# Side-chain replacements in a minibinder against an archaeal DUF460 protein

The surface covered by the binder combines helices, strands and loops, with lysines scattered among nonpolar and polar side chains. It belongs to an archaeal DUF460 domain-containing protein, possibly a single domain of it. The binder has 64 residues and three helices.

Target sequence: MDKLTIIGIDPGTTKSYAVLDLNGNILEVKSSKKLDASKITNNVFKFGKPVLIGTDVKKVPNFVEKIASGLGAKVFKPQTDLQSKHKSRLVKKFLKKRNIEINNKHENDALISAILAYKSIKPLLNKIENKYSNLNTDEIKNLVLKENINIKQAISMIPD

Starting binder: MTTEKAIEILKKKLEAAKKETDGDYDELEDAYDNSMLALDQYDDFEEYQKAQEELYQLFLKSLQ

Predicted complex (target, then binder):
């Protein structure tokens, strides 16, 4: 069961989101003009506890901040916007050998946002899995990512 | 491996990829992904984020 997730959000006129687990598996990609912050929040909770919300732009939109606040999740943002051709290569490489259909540009942008967030923390996730495998690694990841604390502090906060 | 060594390695790999592959995106991204292995030296998430951002900015610069 996938307890922790990463969310990518594209907040345009047609809103879109993508849900990844912490292994990089795509759990859902969805778009609709009828999506709002509440519907996205309710939908993503079906897949687990979001720990990180991604964007593909440096200036985080208010819509994304609202969702992140409601989920208690941190926002990942790139310090520089990725060019369109590089976004296409990123998605193509990530989707290799996966049977996921992306139906429009908004879903593509939401997925890119999730991938960037995932890649930004993947080394940290691997360290926790590899060095602390005898502990509750999901709770360590949750505490480090949500509370912005170091691994040793997170370990001190979990029950034996 | 330290963050300083990872940055040095990434710079060298980016320069080599630009010369050998005419700046091939997949080679530059692979160099970036490999350089991020050095981030496992960090226990502090804020220090982790600073180091990750430095590597990411070098990667983005190489694409320009």
């Amino acid at each position: 069961m996938d307890k922790l997730t990463i969310i990518g959000i594209d907040p345009g006129t047609t809103k879109s989101y993508a849900v990844l687990d912490l292994n990089g598996n795509i759990l859902e990609v969805k778009s609709s003009k009828k999506l709002d912050a509440s519907k996205i929040t309710n939908n993503v909770f079906k897949f687990g506890k979001p720990v990180l919300i991604g964007t593909d732009v440096k200036k985080v939109p208010n819509f994304v901040e609202k969702i992140a606040s409601g989920l208690g999740a941190k926002v990942f943002k790139p310090q520089t916007d990725l060019q369109s051709k590089h976004k296409s290569r990123l998605v193509k490489k990530f989707l290799k050998k996966r049977n996921i259909e992306i139906n429009n540009k908004h879903e593509n942008d939401a997925l890119i946002s999730a991938i960037l967030a995932y890649k930004s923390i993947k080394p940290l996730l691997n360290k926790i899995e590899n060095k602390y495998s005898n502990l509750n690694t999901d709770e360590i990841k949750n505490l480090v990512l949500k509370e912005n604390i170091n691994i040793k502090q997170a370990i001190s906060m979990i029950p034996d | 491996m330290t963050t300083e060594k990872a940055i040095e390695i990434l710079k060298k790999k980016l320069e080599a990829a630009k010369k050998e592959t005419d700046g091939d995106y997949d080679e530059l991204e692979d160099a970036y992904d490999n350089s991020m292995l050095a981030l496992d030296q960090y226990d502090d998430f804020e220090e982790y984020q600073k180091a990750q951002e430095e590597l990411y900015q070098l990667f983005l610069k190489s694409l320009q």

All structures and outcomes here come from computation, not from measurements of affinity. Each trial modifies the best design so far and is compared with it.

## Trial 1: D26E+D30W+D33S+L63M

Three aspartates in the binder's helix 2 are replaced, along with Leu63 in helix 3. The starting design has no reliable placement on the target, so their contacts are unknown. Predicted affinity falls, and the set is dropped. The variant also lacks a dependable pose, leaving the cause unclear.

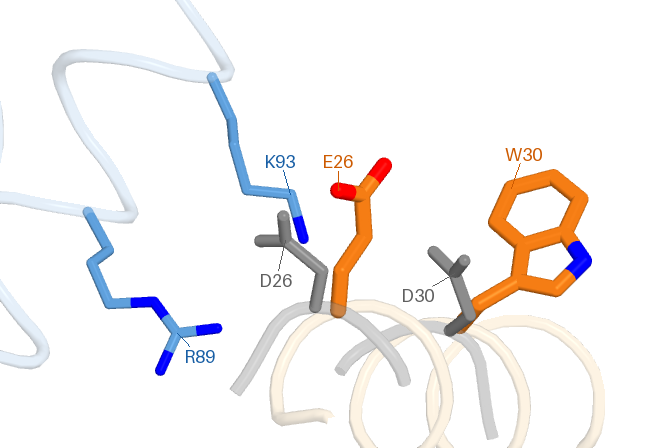
D26E and D30W near target Arg89 and Lys93, with old side chains gray, new ones orange and target residues blue. Dashes in these pictures mark polar contacts in a single prediction; the text goes by what most predictions agree on, which may be fewer bonds.

## Trial 2: D26E

Binder Asp26, with no assignable partner, gains a methylene and keeps its charge. Predicted affinity is essentially unchanged, and the pose remains uncertain. Asp26 stays; this replacement alone does not account for the previous loss.

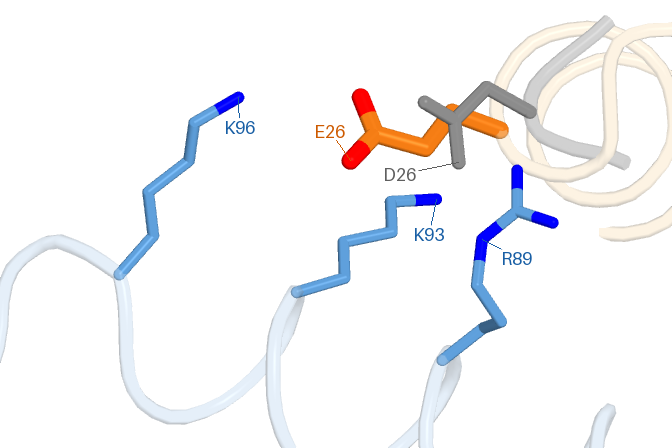
D26E with target Arg89, Lys93 and Lys96.

## Trial 3: Q52Y

Gln52 in the binder's helix 3, also without known contacts, becomes aromatic. Predicted affinity rises sharply, making this the best design so far. A well-defined complex emerges, with Tyr52 against target Phe76 and Ser120. The broad ring probably anchors the helix by covering nonpolar surface better than a flexible amide can.

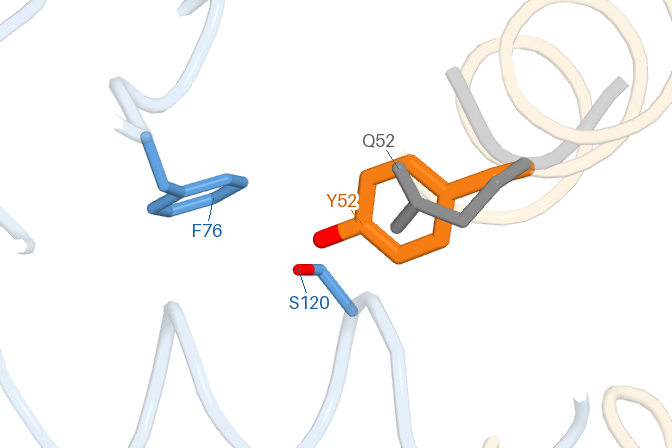
Q52Y with target Phe76 and Ser120.

## Trial 4: D26N+E29W+F45Q+Y56E

Binder Asp26 forms a salt bridge with target Arg89 and touches Lys93, while Glu29 pairs with Lys93 and Lys119. Binder Phe45 lies against target Leu124 and Asn148, and Tyr56 against Pro78 and Thr80, hydrogen-bonding to the latter's backbone.

Together, the replacements are predicted to impair binding severely and are discarded. The pose becomes uncertain. Losing salt bridges and aromatic packing could both matter, but their effects cannot be separated.

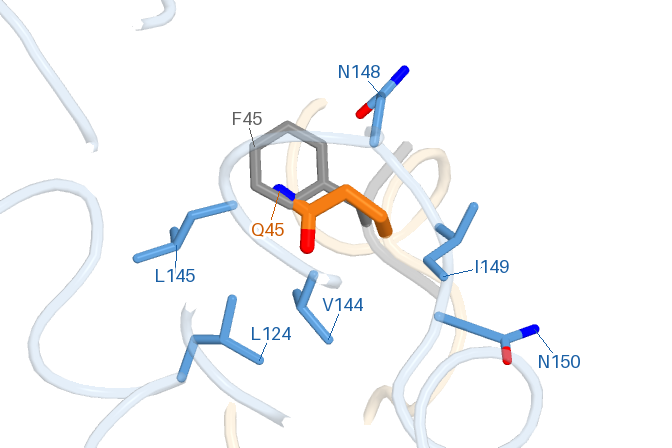
F45Q with target Leu124, Val144, Leu145 and Asn148 through Asn150.

## Trial 5: E53I

Glu53 in the binder's helix 3 rests against target Gln79. With isoleucine there, predicted affinity increases, and the replacement is kept.

Ile53 touches the same glutamine, perhaps favorably because no charge is now partly shielded from water. Binder helix 2 gains contacts with target Lys119, Ser120 and Lys122, while binder Leu39 and Phe45 lose theirs, so the benefit may not be purely local.

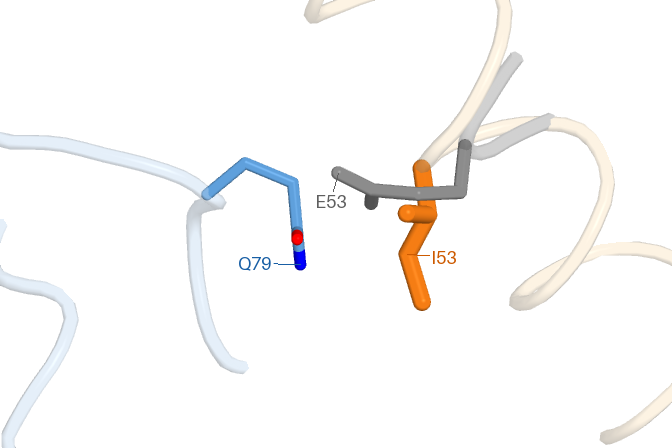
E53I with target Gln79.

## Trial 6: Y25S

Tyr25 in the binder's helix 2 spans target His86, Arg89 and Leu90. The serine variant is inferior by the score and is set aside. Ser25 reaches only Arg89, suggesting that it is too small to cover this helical face. A new salt bridge from binder Asp40 to target Lys131 does not compensate.

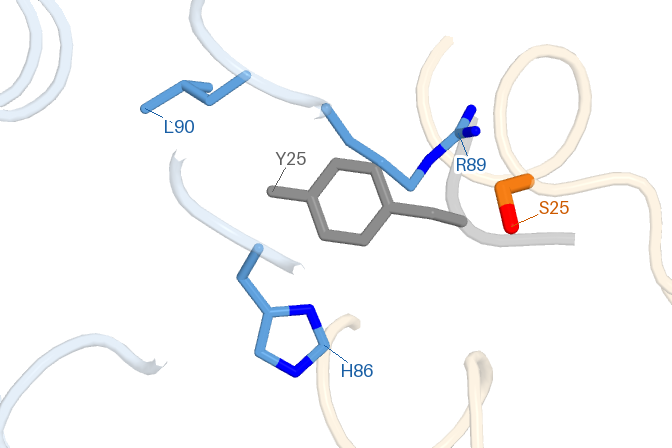
Y25S with target His86, Arg89 and Leu90.

## Trial 7: Y25P

Proline now replaces the tyrosine that covers target His86, Arg89 and Leu90. Predicted affinity decreases steeply, so Tyr25 stays. Like serine, proline retains only Arg89. It also lacks a backbone amide hydrogen and may strain helix 2, which could explain the larger penalty.

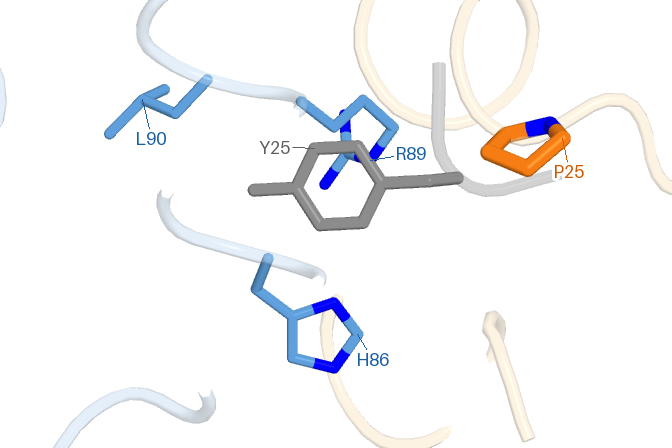
Y25P with target His86, Arg89 and Leu90.

## Trial 8: D30N+D40Q+L60P+L63F

Binder Asp30 pairs with target Lys93, and Asp40 has a backbone hydrogen bond with Lys127. In helix 3, binder Leu60 and Leu63 touch target Thr80 and His86, respectively.

The variant is far inferior by the score and is rejected. No trustworthy pose remains. Proline within a helix is a plausible cause, as is the lost charge at position 30, but neither is tested alone.

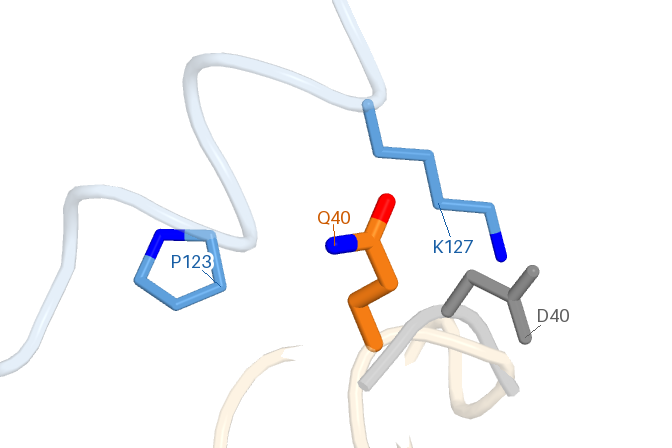
D40Q with target Pro123 and Lys127.

## Trial 9: I53Y

Binder Ile53, beside target Gln79, becomes tyrosine. Predicted affinity holds about level, and isoleucine is retained.

Tyr53 touches target Phe76, Lys77 and Gln79 and hydrogen-bonds to the Lys77 backbone. However, the binder shifts, losing contacts with target Leu90 and Lys93 while making others. Gains and losses may cancel; either uncharged side chain appears acceptable.

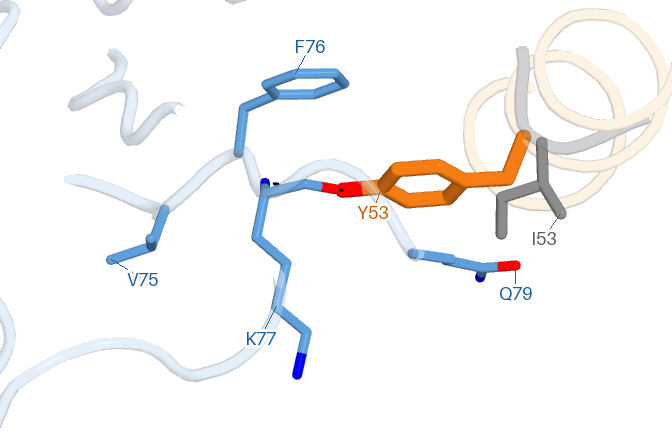
I53Y with target Val75, Phe76, Lys77 and Gln79.

## Trial 10: K12R+M36F+D40N+Q49M

Lys12 in the binder's helix 1 has no consistent partner. Binder Met36 touches target Ser120 and Pro123, Asp40 has its backbone hydrogen bond with Lys127, and Gln49 hydrogen-bonds to Ser120. Predicted affinity rises, and all four replacements enter the best design so far.

Arg12 still has no partner, Phe36 rests on Pro123, and Asn40 preserves the backbone bond. Met49 trades its predecessor's hydrogen bond for packing against Phe76 and Ser120. The pose shifts, bringing binder Asp43 to target Lys152 and taking binder Tyr25 off His86 and Leu90. Better nonpolar coverage may help, though no single replacement can be credited.

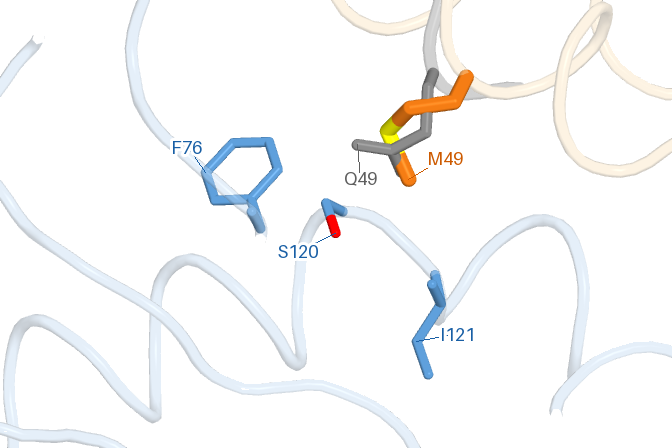
Q49M with target Phe76, Ser120 and Ile121.

## Trial 11: Y42W

Tyr42, in the loop between binder helices 2 and 3, has a backbone hydrogen bond with target Lys127. Tryptophan is predicted to impair binding greatly and is not adopted.

Trp42 makes no lasting contact, and the binder moves. Binder Asn40 and Asp43 also lose their bonds to Lys127, despite new salt bridges elsewhere. The bulkier ring may disturb the loop shape that presents these groups.

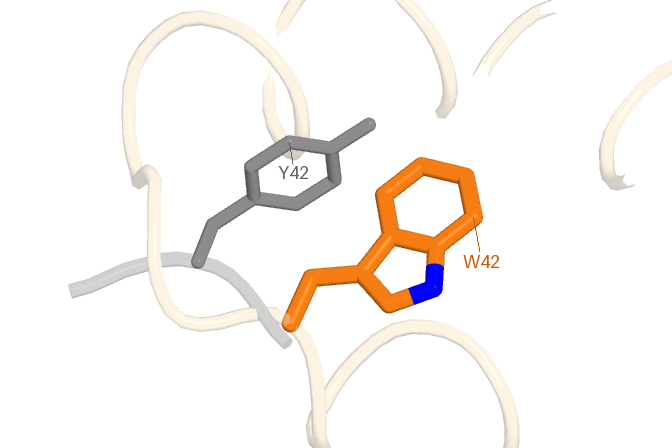
Y42W, with the earlier binder superimposed on the new pose and no target residue near enough to show.

## Trial 12: L60M

Binder Leu60 now contacts target Leu82 and His86. Methionine leaves predicted affinity about the same, so leucine stays. Met60 keeps only His86, suggesting some tolerance among similarly sized nonpolar residues.

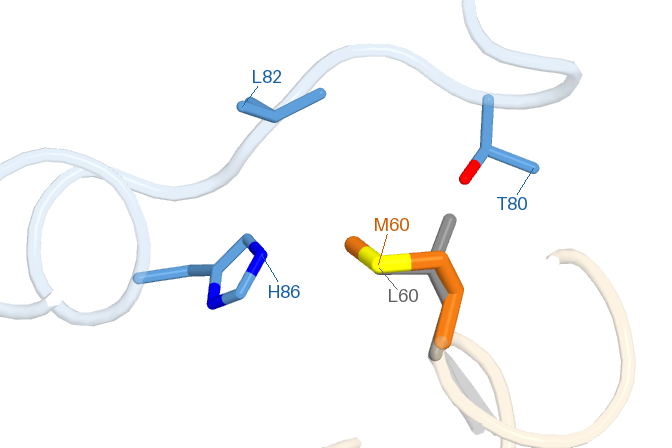
L60M with target Thr80, Leu82 and His86.

## Trial 13: K50R

Lys50 in the binder's helix 3 has no regular target contact. The arginine variant is comparable by the score and is not kept. Arg50 also lacks a partner, as might be expected for an exposed position. New bonds from binder helix 2 to target His86 and Arg89 bring no evident benefit.

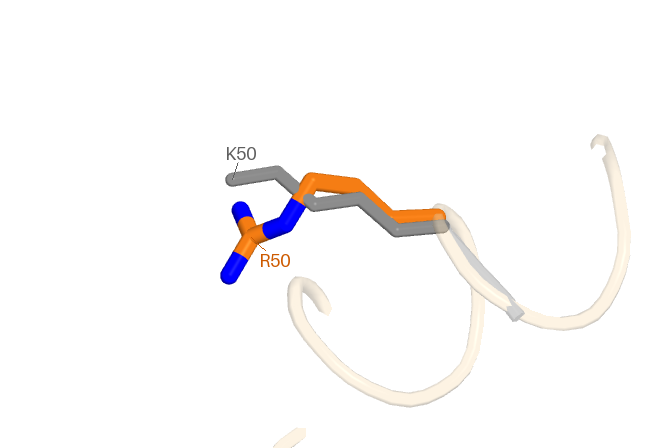
K50R, with no target residue within drawing range.

## Trial 14: D43E+Y52W+Y56K+F59L

Binder Asp43 forms salt bridges with target Lys127 and Lys152, and its backbone hydrogen-bonds to that of Ile151. Binder Tyr52 covers target Phe76, Lys119 and Ser120. Tyr56 touches Phe76 and hydrogen-bonds to His86, which binder Phe59 only grazes.

Predicted affinity falls sharply, and the set is discarded. The binder's placement becomes unreliable. Altered salt-bridge reach, crowding at position 52 or the missing ring at 56 could each contribute.

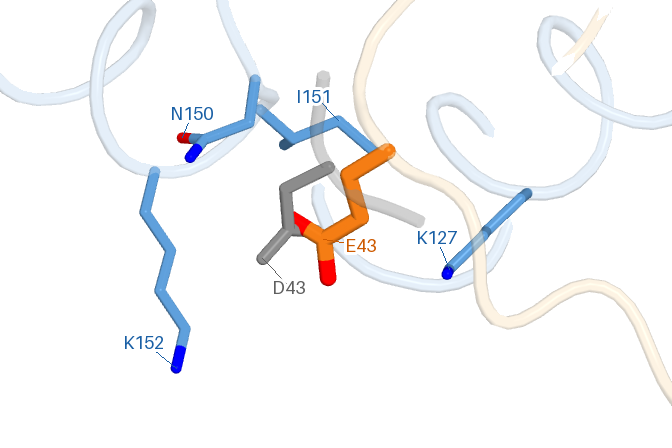
D43E with target Lys127, Asn150, Ile151 and Lys152.

## Trial 15: E29L+L39M+M49F+L60Q

Binder Glu29 pairs with target Lys93, and Leu39 touches Pro123. Binder Met49 lies on target Phe76 and Ser120, and Leu60 on Leu82 and His86.

The combination is much inferior by the score and is dropped. No convincing pose is found. It removes a charge pair, enlarges a packed side chain and makes a nonpolar contact polar, so the cause remains ambiguous.

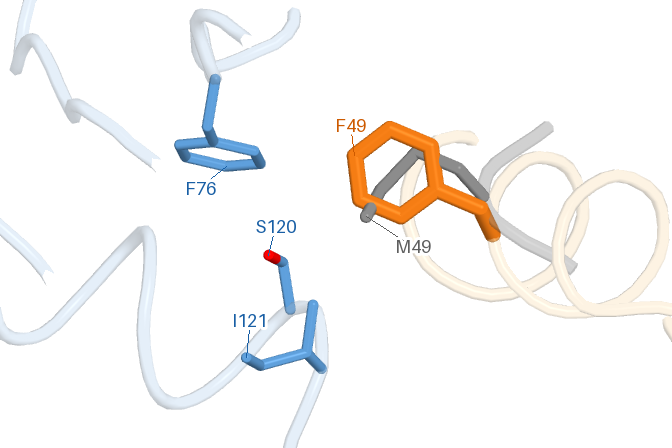
M49F with target Phe76, Ser120 and Ile121.

## Trial 16: K61E

Binder Lys61, near the end of helix 3 and without a stable partner, has its charge reversed. Predicted affinity hardly moves, and lysine stays. Glu61 is likewise unengaged, so charge here seems unimportant. Binder Ile53 and Gln57 gain contacts with target Phe76 and Thr80, respectively, to no clear effect.

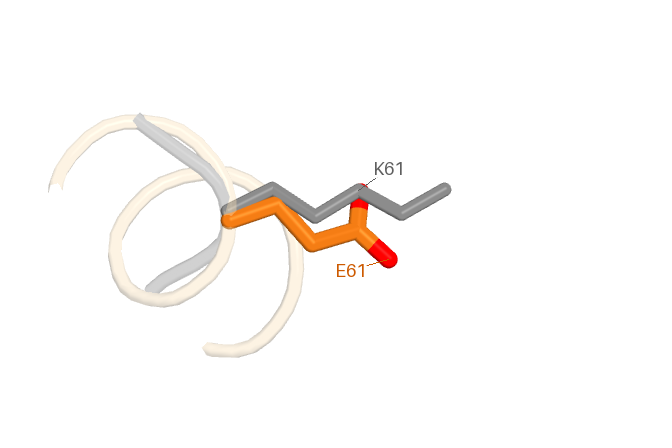
K61E, with no target residue close enough to appear.

## The resulting design

The best design overall comes from trial 10 and carries K12R+M36F+D40N+Q49M+Q52Y+E53I. Its interface is confidently modelled, and its predicted affinity is far above that of the start.

Final binder: MTTEKAIEILKRKLEAAKKETDGDYDELEDAYDNSFLALNQYDDFEEYMKAYIELYQLFLKSLQ

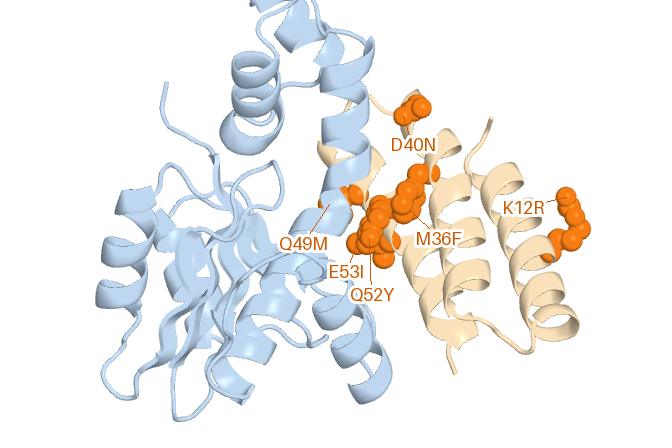
The whole final complex, with the target pale blue, the binder pale orange and side chains differing from the start as orange spheres.

## What this target wants from a binder

The predictions favor aromatic and nonpolar side chains along binder helix 3. The strongest evidence is for Tyr52 against target Phe76 and Ser120, followed by an uncharged isoleucine or tyrosine at 53 beside Gln79. Binder Met49 and Tyr56 also cover Phe76, while Phe45 and Tyr48 meet target Ile121 and Leu124, though their individual contributions are untested. Leucine or methionine suits position 60 near target His86.

In binder helix 2, the models favor tyrosine at 25 against target Arg89. They also place nonpolar Phe36 and Leu39 on target Pro123, and acidic Asp26 and Glu29 beside Lys93. The following loop uses backbone hydrogen bonds and Asp43 to engage target Lys127, Ile151 and Lys152.

The predictions disfavor serine or proline at 25 and tryptophan at 42. Combinations that disturb several packed or charge-paired residues also fare poorly, while the replacements tried at 50 and 61, which lack target contacts, make little difference.